# Tuning a minibinder against a Prevotella RagB/SusD protein

The target was a RagB/SusD family nutrient uptake outer membrane protein from Prevotella sp.

Target sequence: MYSAIKDYNIFISSAQNYGNANADSKADADLYAGEALCFRAYSYMELVRHFAKAYNAATASSDLGVPLVIAYNQLEKPHRATVAKVYEQIKADLDQAASLGIADKKGKLRSELVTADVLNMLYARYYLDTKNNEKAAEYAEKVINSEAEYVVSSNADYK

Starting binder: SFFSKKERRIFLKNIILDGLEVAKEVVKDVKGSVSESIKKAYEKLKDELEEKDDDDIDFDEIADKFKKIFRR

Here is the predicted structure of the unmutated complex.
Amino acid sequence: MYSAIKDYNIFISSAQNYGNANADSKADADLYAGEALCFRAYSYMELVRHFAKAYNAATASSDLGVPLVIAYNQLEKPHRATVAKVYEQIKADLDQAASLGIADKKGKLRSELVTADVLNMLYARYYLDTKNNEKAAEYAEKVINSEAEYVVSSNADYK
Amino acid sequence: SFFSKKERRIFLKNIILDGLEVAKEVVKDVKGSVSESIKKAYEKLKDELEEKDDDDIDFDEIADKFKKIFRR
């Protein structure tokens, strides 16, 4: 799992650097970075679910979670972050993916793209894991009631 | 592509499985219980998704079935 996370960290950094240096490509580079952020958030939700205590609002700030490796050049695995800090990072990754354009991205799932439906599913799981059932319901309903539409993208050519 | 097709398909399968769980828990929370018809449809779709090889899954078909279970 951490090998894949390191790849996501490199890719996020590379995509954002490219978009910042190439204004005509920034919107597409942002979507690529947003996709990798969704994968990283999911990876950390898997890690914390398998290797730490379930979220408990009274103890999450002291319960040991998993190490957070989020920098491109991070060479050493840090000590375990708390469960609260891991979920804070998951939320930050989802929020950043949303702001980079994933929240408005449509398309059929058979194209294997990360779309707004995927992002909203990840939010719903995040809120359920953190015991915020009202927000979990909000995001689940966004997915249940959504209409999938094809969106033609200049960078939609995946191998 | 920066991510392999296999990685993307595993990711989507797992996200849909988690979404099914969340939707069931949300319905239970709001209504106090989940109807037997919703529970049966949920279990059937969950089993279908878990049994199929990742390469055989039509994610748009599965997403459509998922939405129909919970739209009423």

All structures and binding outcomes below came from computational prediction, and none was measured.

## 1. p.Phe2Ile/p.Arg8Ile

With p.Phe2Ile/p.Arg8Ile in place, the binder was predicted to roughly match the starting design. In the binder's N-terminal loop, Ile2 rested against target Phe11 as Phe2 had. In helix 1, Arg8 had formed a salt bridge with target Glu35, hydrogen bonded to the backbone of Glu112 and packed against that residue. Isoleucine kept only the packing.

Elsewhere, binder Ile16 reached target Leu109, while binder Arg71 lost its hydrogen bond to the backbone of target Ser146. Nonpolar contact may have made up for the missing polar bonds, though the two mutations could not be judged separately. The starting design remained the incumbent.

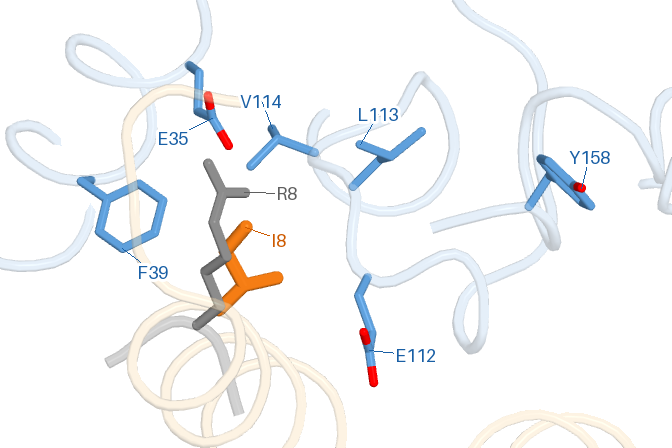
The p.Arg8Ile site near target Glu35, Phe39 and Glu112, with the old side chain in gray, the new one in orange and target residues in blue. These views use one predicted model apiece and draw its polar contacts as dashes; some don't hold up in repeat predictions, and the text doesn't count them.

## 2. p.Ile15Val

Predicted affinity for the target improved after p.Ile15Val. Ile15, in binder helix 1, had packed against target Tyr42, Met121 and Leu122, whereas valine showed steady contact only with Met121. A shorter contact list did not explain the gain. Valine is one carbon smaller but still branched and hydrophobic, so it may have let the helix sit more comfortably on this patch. This variant became the incumbent.

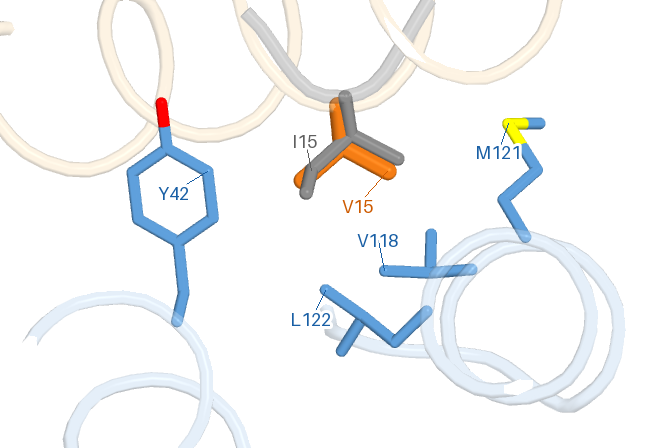
Close-up of p.Ile15Val with target Tyr42, Val118, Met121 and Leu122.

## 3. p.Asp60Leu

Consider p.Asp60Leu, which was computed to worsen binding. Asp60, in binder helix 3, had lain against the target stretch from Lys108 to Arg110, hydrogen bonding to the backbone of Leu109 and Arg110 and forming a salt bridge with Arg110. Leucine still touched Lys108 and Leu109 and reached target Tyr150, but it could make none of those polar bonds.

Binder Asp58 also lost its salt bridge to target Arg110, and binder Phe59 came off Leu109. New packing between binder Phe66 and target Met121 apparently did not compensate. This basic stretch seemed to suit a carboxylate better than a hydrocarbon of similar size, and the incumbent stayed.

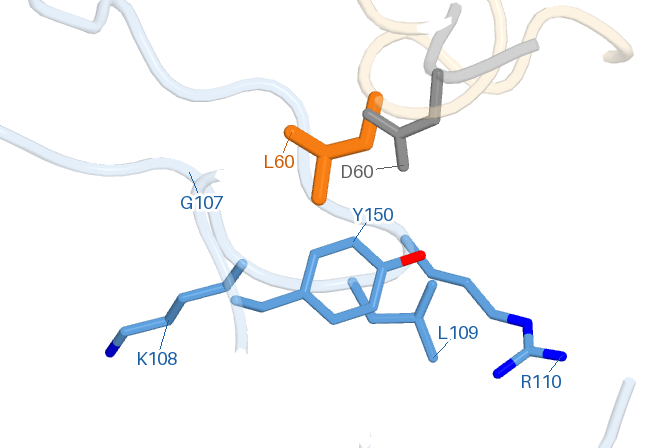
Close-up of p.Asp60Leu with target Lys108, Leu109, Arg110 and Tyr150.

## 4. p.Phe3Ile/p.Phe11Asp

Following p.Phe3Ile/p.Phe11Asp, the target was expected to be bound far less well than by the incumbent. Phe3, in the binder's N-terminal loop, had covered target Tyr8, Phe11, Ala36 and Phe39. The binder's own Phe11, in helix 1, had sat against target Cys38, Phe39, Tyr42 and Val118.

The variant could not be placed reliably, leaving no new contacts to read. Removing both rings and putting a charge on a hydrophobic surface plausibly undid this end of the interface, but each mutation's share was unknown. Neither was kept.

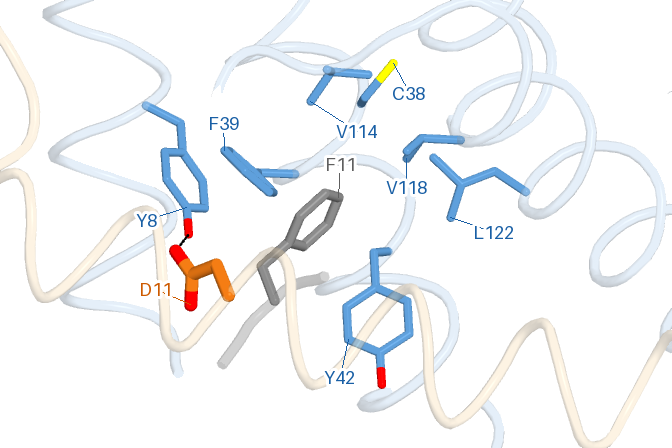
Close-up of p.Phe11Asp with target Cys38, Phe39, Tyr42 and Val118.

## 5. p.Ile57Ser

With p.Ile57Ser in place, the modelled binder fell far short of the incumbent. Ile57, in the binder loop before helix 3, had made no consistent contact with the target, yet the serine variant had no dependable binding pose. Interface contacts could not account for this. The isoleucine may have supported the binder's own core, a job poorly suited to a small polar side chain. The mutation was dropped.

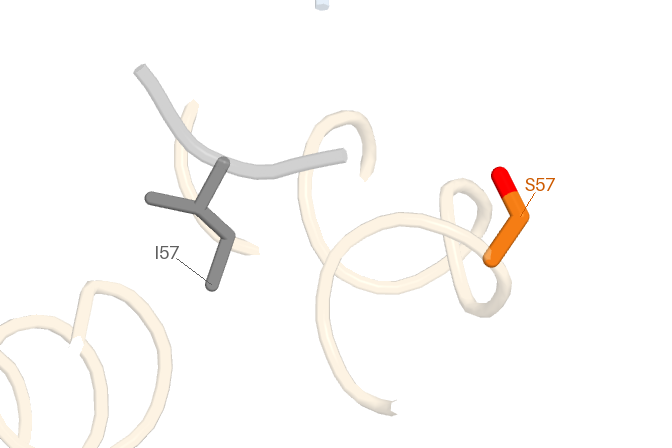
Close-up of p.Ile57Ser laid onto the earlier design's pose, with no target residue near enough to draw.

## 6. p.Asp29Asn

Computed affinity rose after p.Asp29Asn. Asp29, well along binder helix 1, had hydrogen bonded to target Asn133. Asparagine kept a hydrogen bond to that residue and also packed against it. An amide has nearly the shape of a carboxylate, but it can both donate and accept hydrogen bonds and costs less to pull out of water, which may have suited this neutral partner. The variant took over as incumbent, carrying Val15 and Asn29.

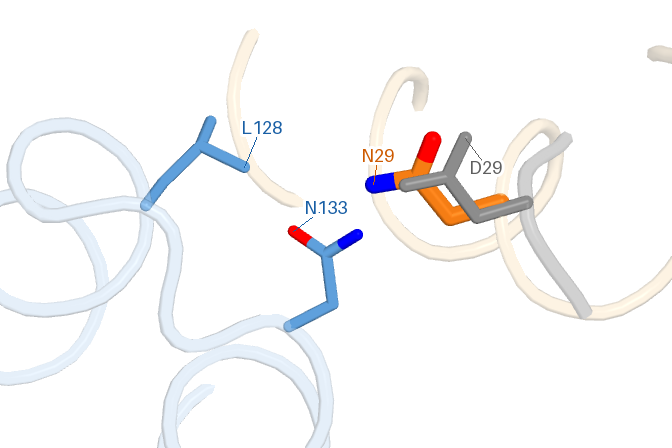
Close-up of p.Asp29Asn with target Leu128 and Asn133.

## 7. p.Lys24Phe

Next came p.Lys24Phe, which left predicted binding about where it was. Neither lysine nor phenylalanine at this position in binder helix 1 had lasting contact with the target, so the ring presumably had nothing to bind. Binder Asn29 lost its packing against target Asn133, without an evident penalty. The incumbent was retained.

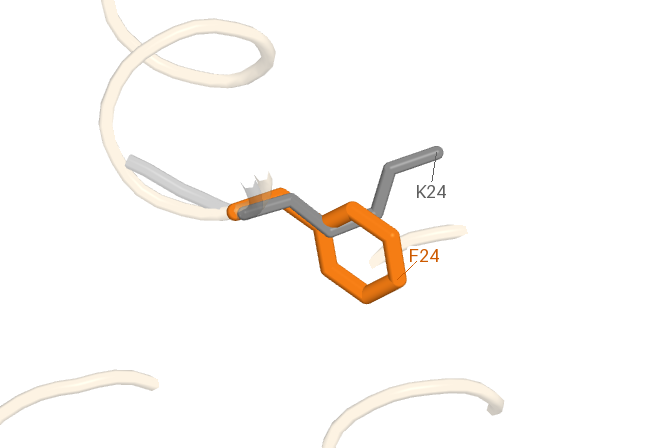
Close-up of p.Lys24Phe, with no target residue near enough to draw.

## 8. p.Phe11Glu

Following p.Phe11Glu, the target was predicted to be held much more weakly than by the incumbent. The binder's ring had packed against target Cys38, Phe39, Tyr42 and Val118, and with glutamate no trustworthy pose emerged. Unlike variant 4, this one isolated position 11 and showed that an acid there was enough to spoil the prediction. The likely cause was lost hydrophobic packing plus the cost of burying a charge. Phe11 stayed.

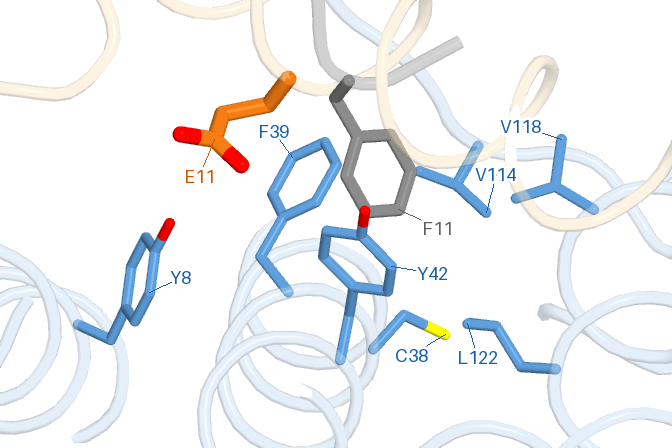
Close-up of p.Phe11Glu with target Cys38, Phe39, Tyr42 and Val118.

## 9. p.Phe11Leu/p.Asp60Pro

With p.Phe11Leu/p.Asp60Pro in place, the binder was predicted to underperform the incumbent badly. Leu11 kept target Phe39 and Tyr42 but no longer reached Cys38 or Val118. Pro60 touched only target Tyr150, giving up the aspartate's packing on Lys108 and Arg110, its salt bridge with Arg110 and its hydrogen bond to the Leu109 backbone.

Binder Lys5 and Arg8 also let go of target Glu112, while binder Leu12 gained target Leu113 and binder Lys67 paired with target Asp117. Leucine may have underfilled its site, and proline may have strained helix 3, but neither could be blamed alone. Both were discarded.

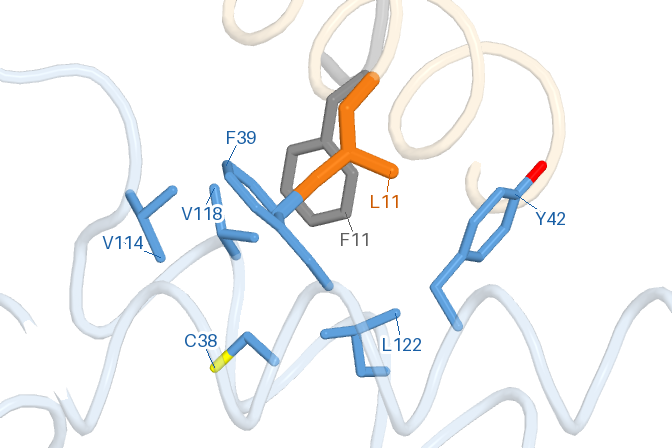
Close-up of p.Phe11Leu with target Cys38, Phe39, Tyr42 and Val118.

## 10. p.Phe3Trp/p.Phe66Leu

Modelled affinity dropped steeply after p.Phe3Trp/p.Phe66Leu. Binder Phe3 had packed against target Tyr8, Phe11, Ala36 and Phe39, while Phe66 in helix 3 had only grazed target Met121 and Val143. The variant settled into no credible pose. Tryptophan may have fitted poorly where phenylalanine had sat, or leucine may have weakened the binder's internal packing; the paired change could not distinguish these. The incumbent stood.

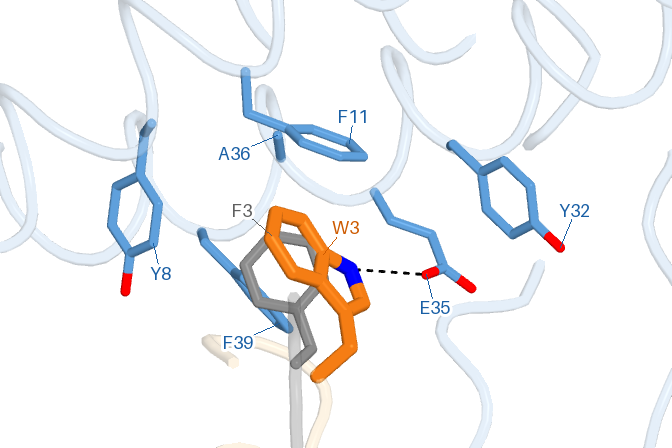
Close-up of p.Phe3Trp with target Tyr8, Phe11, Tyr32, Ala36 and Phe39.

## 11. p.Arg8Gln

Take p.Arg8Gln, which was computed to worsen binding greatly. Glutamine lost the arginine's salt bridge to target Glu35 and all its contact with Glu112, resting on target Leu113 instead. Binder Lys5 and Arg9 lost Glu112 too. New contacts from binder Leu12, Phe66 and Lys67, to target Leu113, Met121 and Asp117 respectively, did not rescue the prediction.

The missing salt bridge was unlikely to be the whole story, since Ile8 had also lacked it in variant 1. That variant, albeit on a different background, had preserved the packing on target Glu112. Keeping this end of helix 1 seated on the Glu112 loop was perhaps what mattered most. Arg8 was kept.

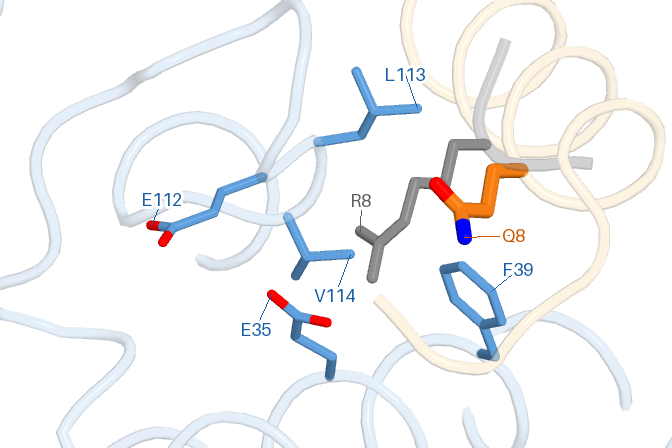
Close-up of p.Arg8Gln with target Glu35, Glu112 and Leu113.

## 12. p.Phe59Ile/p.Asp60Arg

Following p.Phe59Ile/p.Asp60Arg, the target was expected to be bound far worse than by the incumbent. In binder helix 3, Phe59 had packed against target Leu109, but isoleucine merely brushed Glu112. Arg60 lost the aspartate's hold on target Lys108, Leu109 and Arg110 and lay against Tyr150, while binder Leu12 gained target Val118.

Repulsion from the target's lysine and arginine was a reasonable suspect, although position 59 had changed too. More generally, leucine, proline and arginine at position 60 had all lost the link to target Arg110, and all appeared in variants with poorer predictions. This pair was not adopted.

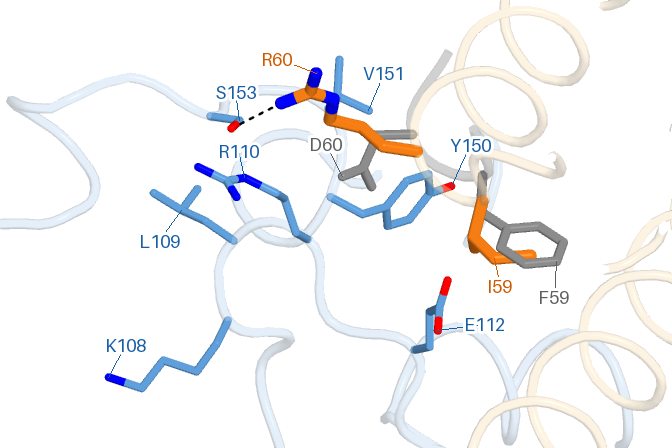
Close-up of p.Phe59Ile/p.Asp60Arg with target Lys108, Leu109, Arg110, Glu112 and Tyr150.

## 13. p.Lys67Arg

With p.Lys67Arg in place, the binder looked level with the incumbent in the prediction. Lys67, in binder helix 3, had packed against target Ile144 and hydrogen bonded to Ser146, including its backbone. Arginine kept Ile144 and a bond to Ser146, lost the Ser146 backbone bond, and added a salt bridge with target Asp117 and a bond to the Val143 backbone. Such polar contacts compete with water, which may be why the exchange brought no net gain. Lysine remained.

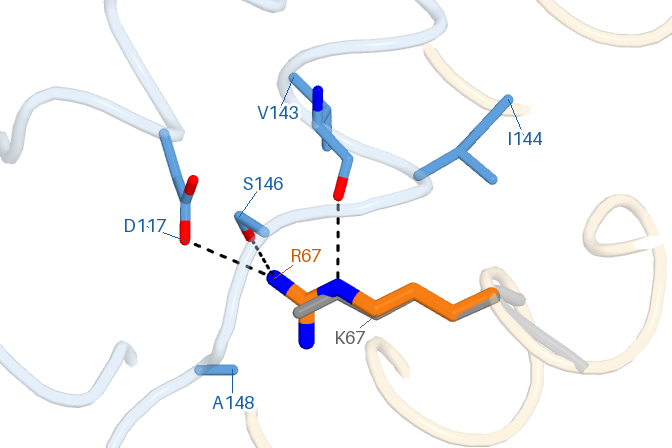
Close-up of p.Lys67Arg with target Asp117, Val143, Ile144 and Ser146.

## 14. p.Val30Lys/p.Asp54Pro

Predicted affinity increased after p.Val30Lys/p.Asp54Pro. Val30, in binder helix 1, had made no regular contact with the target, whereas the longer, positively charged lysine formed a salt bridge with target Glu141. Position 54, in a binder loop, stayed off the interface as either aspartate or proline.

The salt bridge was the visible gain, but proline might also have helped by stiffening the loop, so the credit belonged to the pair. Both mutations joined Val15 and Asn29 in the new incumbent.

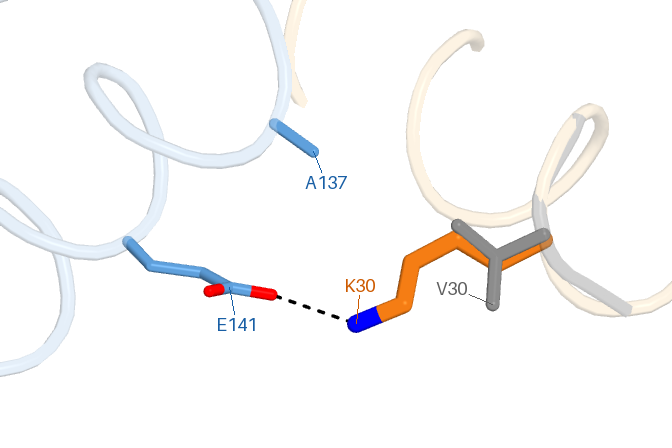
Close-up of p.Val30Lys with target Ala137 and Glu141.

## 15. p.Lys67Arg

Consider p.Lys67Arg on this updated background, where it left computed binding essentially unchanged. Binder Arg67 retained the lysine's packing on target Ile144 and again reached Asp117 and the Val143 backbone. This time it exchanged the hydrogen bond to target Ser146 for one to Tyr150. The site seemed to accept either long basic side chain, whatever the exact polar partners. The incumbent was unchanged.

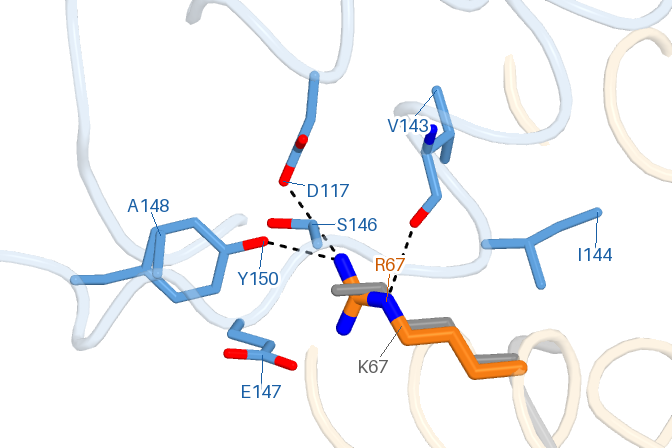
Close-up of p.Lys67Arg with target Asp117, Val143, Ile144, Ser146 and Tyr150.

## 16. p.Ala23Val/p.Lys67Arg

Following p.Ala23Val/p.Lys67Arg, the target was predicted to be bound less well than by the incumbent. Ala23, in binder helix 1, had only skimmed target Ile144, and valine packed against it. Arg67 again contacted target Asp117, Val143 and Ile144, without the lysine's bond to Ser146. Binder Arg71 lost its hydrogen bond to the Ser146 backbone as well.

Since p.Lys67Arg alone had been neutral on this incumbent, suspicion fell on valine, alone or in combination. Its extra bulk may have crowded Ile144, which binder Phe70 and Arg71 already touched. Neither mutation was carried forward.

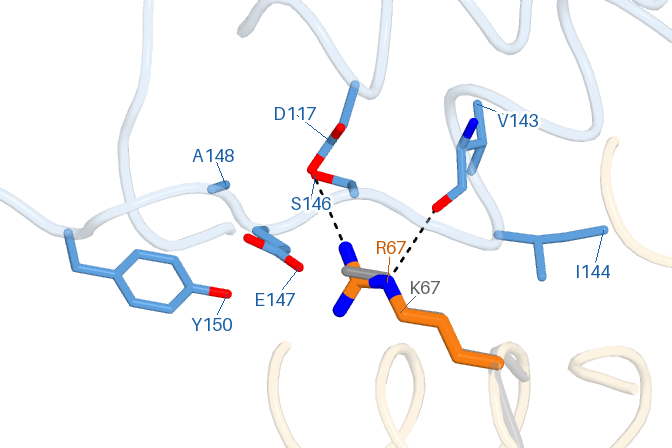
Close-up of p.Lys67Arg with target Asp117, Val143, Ile144 and Ser146.

## 17. p.Leu12Phe/p.Phe59Asp

With p.Leu12Phe/p.Phe59Asp in place, the modelled binder trailed the incumbent. Leu12, in binder helix 1, had rested on target Glu112, while phenylalanine lay against Leu109, Arg110 and Ser111. Asp59 gave up the ring's packing on target Leu109, moved against Arg110 and hydrogen bonded to Ser111, but this put its negative charge close to Glu112.

Binder Lys5 and Arg9 both lost target Glu112, with Arg9 switching to Ser111, and binder Lys67 gained a salt bridge to target Asp117. The new bonds apparently did not offset the disturbance around Glu112, though the cost could not be assigned to either mutation. The incumbent held.

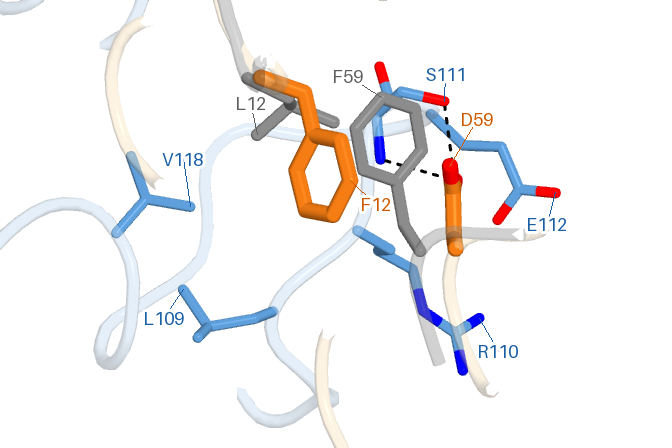
Close-up of p.Leu12Phe/p.Phe59Asp with target Leu109, Arg110, Ser111 and Glu112.

## 18. p.Val22Thr

Predicted affinity was about the same after p.Val22Thr. Val22, in binder helix 1, had packed against target Ala124, Arg125 and Leu128. Threonine kept Ala124 and Leu128 but lost Arg125, and binder Lys67 picked up target Asp117. Threonine shares valine's branched shape, which probably mattered more here than being wholly nonpolar. Valine stayed.

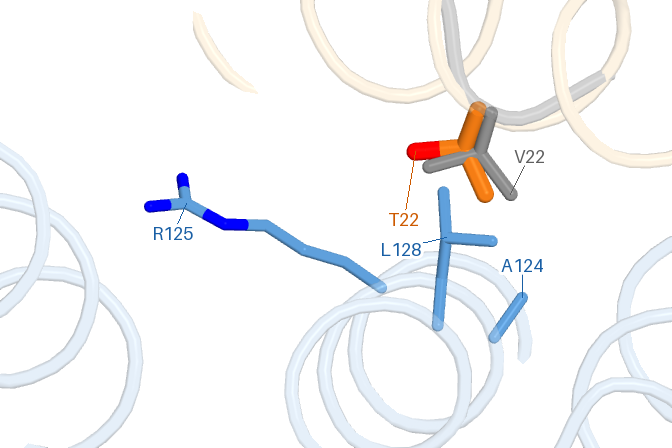
Close-up of p.Val22Thr with target Ala124, Arg125 and Leu128.

## The resulting design

The best design overall was variant 14, carrying p.Ile15Val/p.Asp29Asn/p.Val30Lys/p.Asp54Pro. It was predicted to bind far better than the starting design, with a confidently modelled interface.

Final binder: SFFSKKERRIFLKNVILDGLEVAKEVVKNKKGSVSESIKKAYEKLKDELEEKDPDDIDFDEIADKFKKIFRR

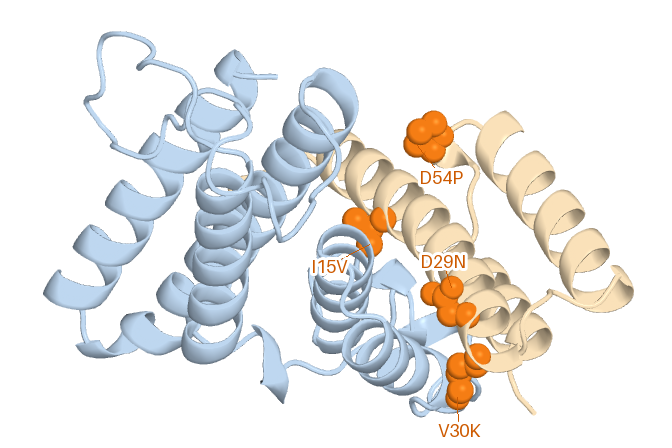
The whole final complex, with the target in pale blue, the binder in pale orange and the side chains that differ from the start as orange spheres.

## What the predictions favored for this target

The predictions favored phenylalanines at binder positions 3 and 11, covering the hydrophobic surface around target Phe39, although only position 11 was tested alone. Further along helix 1, they favored compact side chains: valine at 15, which in the final model touched target Tyr42, Met121 and Leu122; valine or threonine at 22; and probably alanine at 23. Neutral Asn29 suited target Asn133, and Lys30 opposite target Glu141 was favored together with Pro54.

Around the target's Lys108 to Glu112 stretch, the favored design kept binder Lys5, Arg8 and Arg9 against Glu112, Phe59 on Leu109 and Asp60 paired with Arg110. At binder position 67, lysine and arginine served equally well beside target Ile144.

The changes to avoid were an acid at binder position 11, glutamine at 8, loss of the carboxylate at 60, and serine in place of Ile57, even though that residue lay off the interface. Extra contacts alone were a poor guide to predicted binding, which benefited most from small adjustments that left these anchors intact.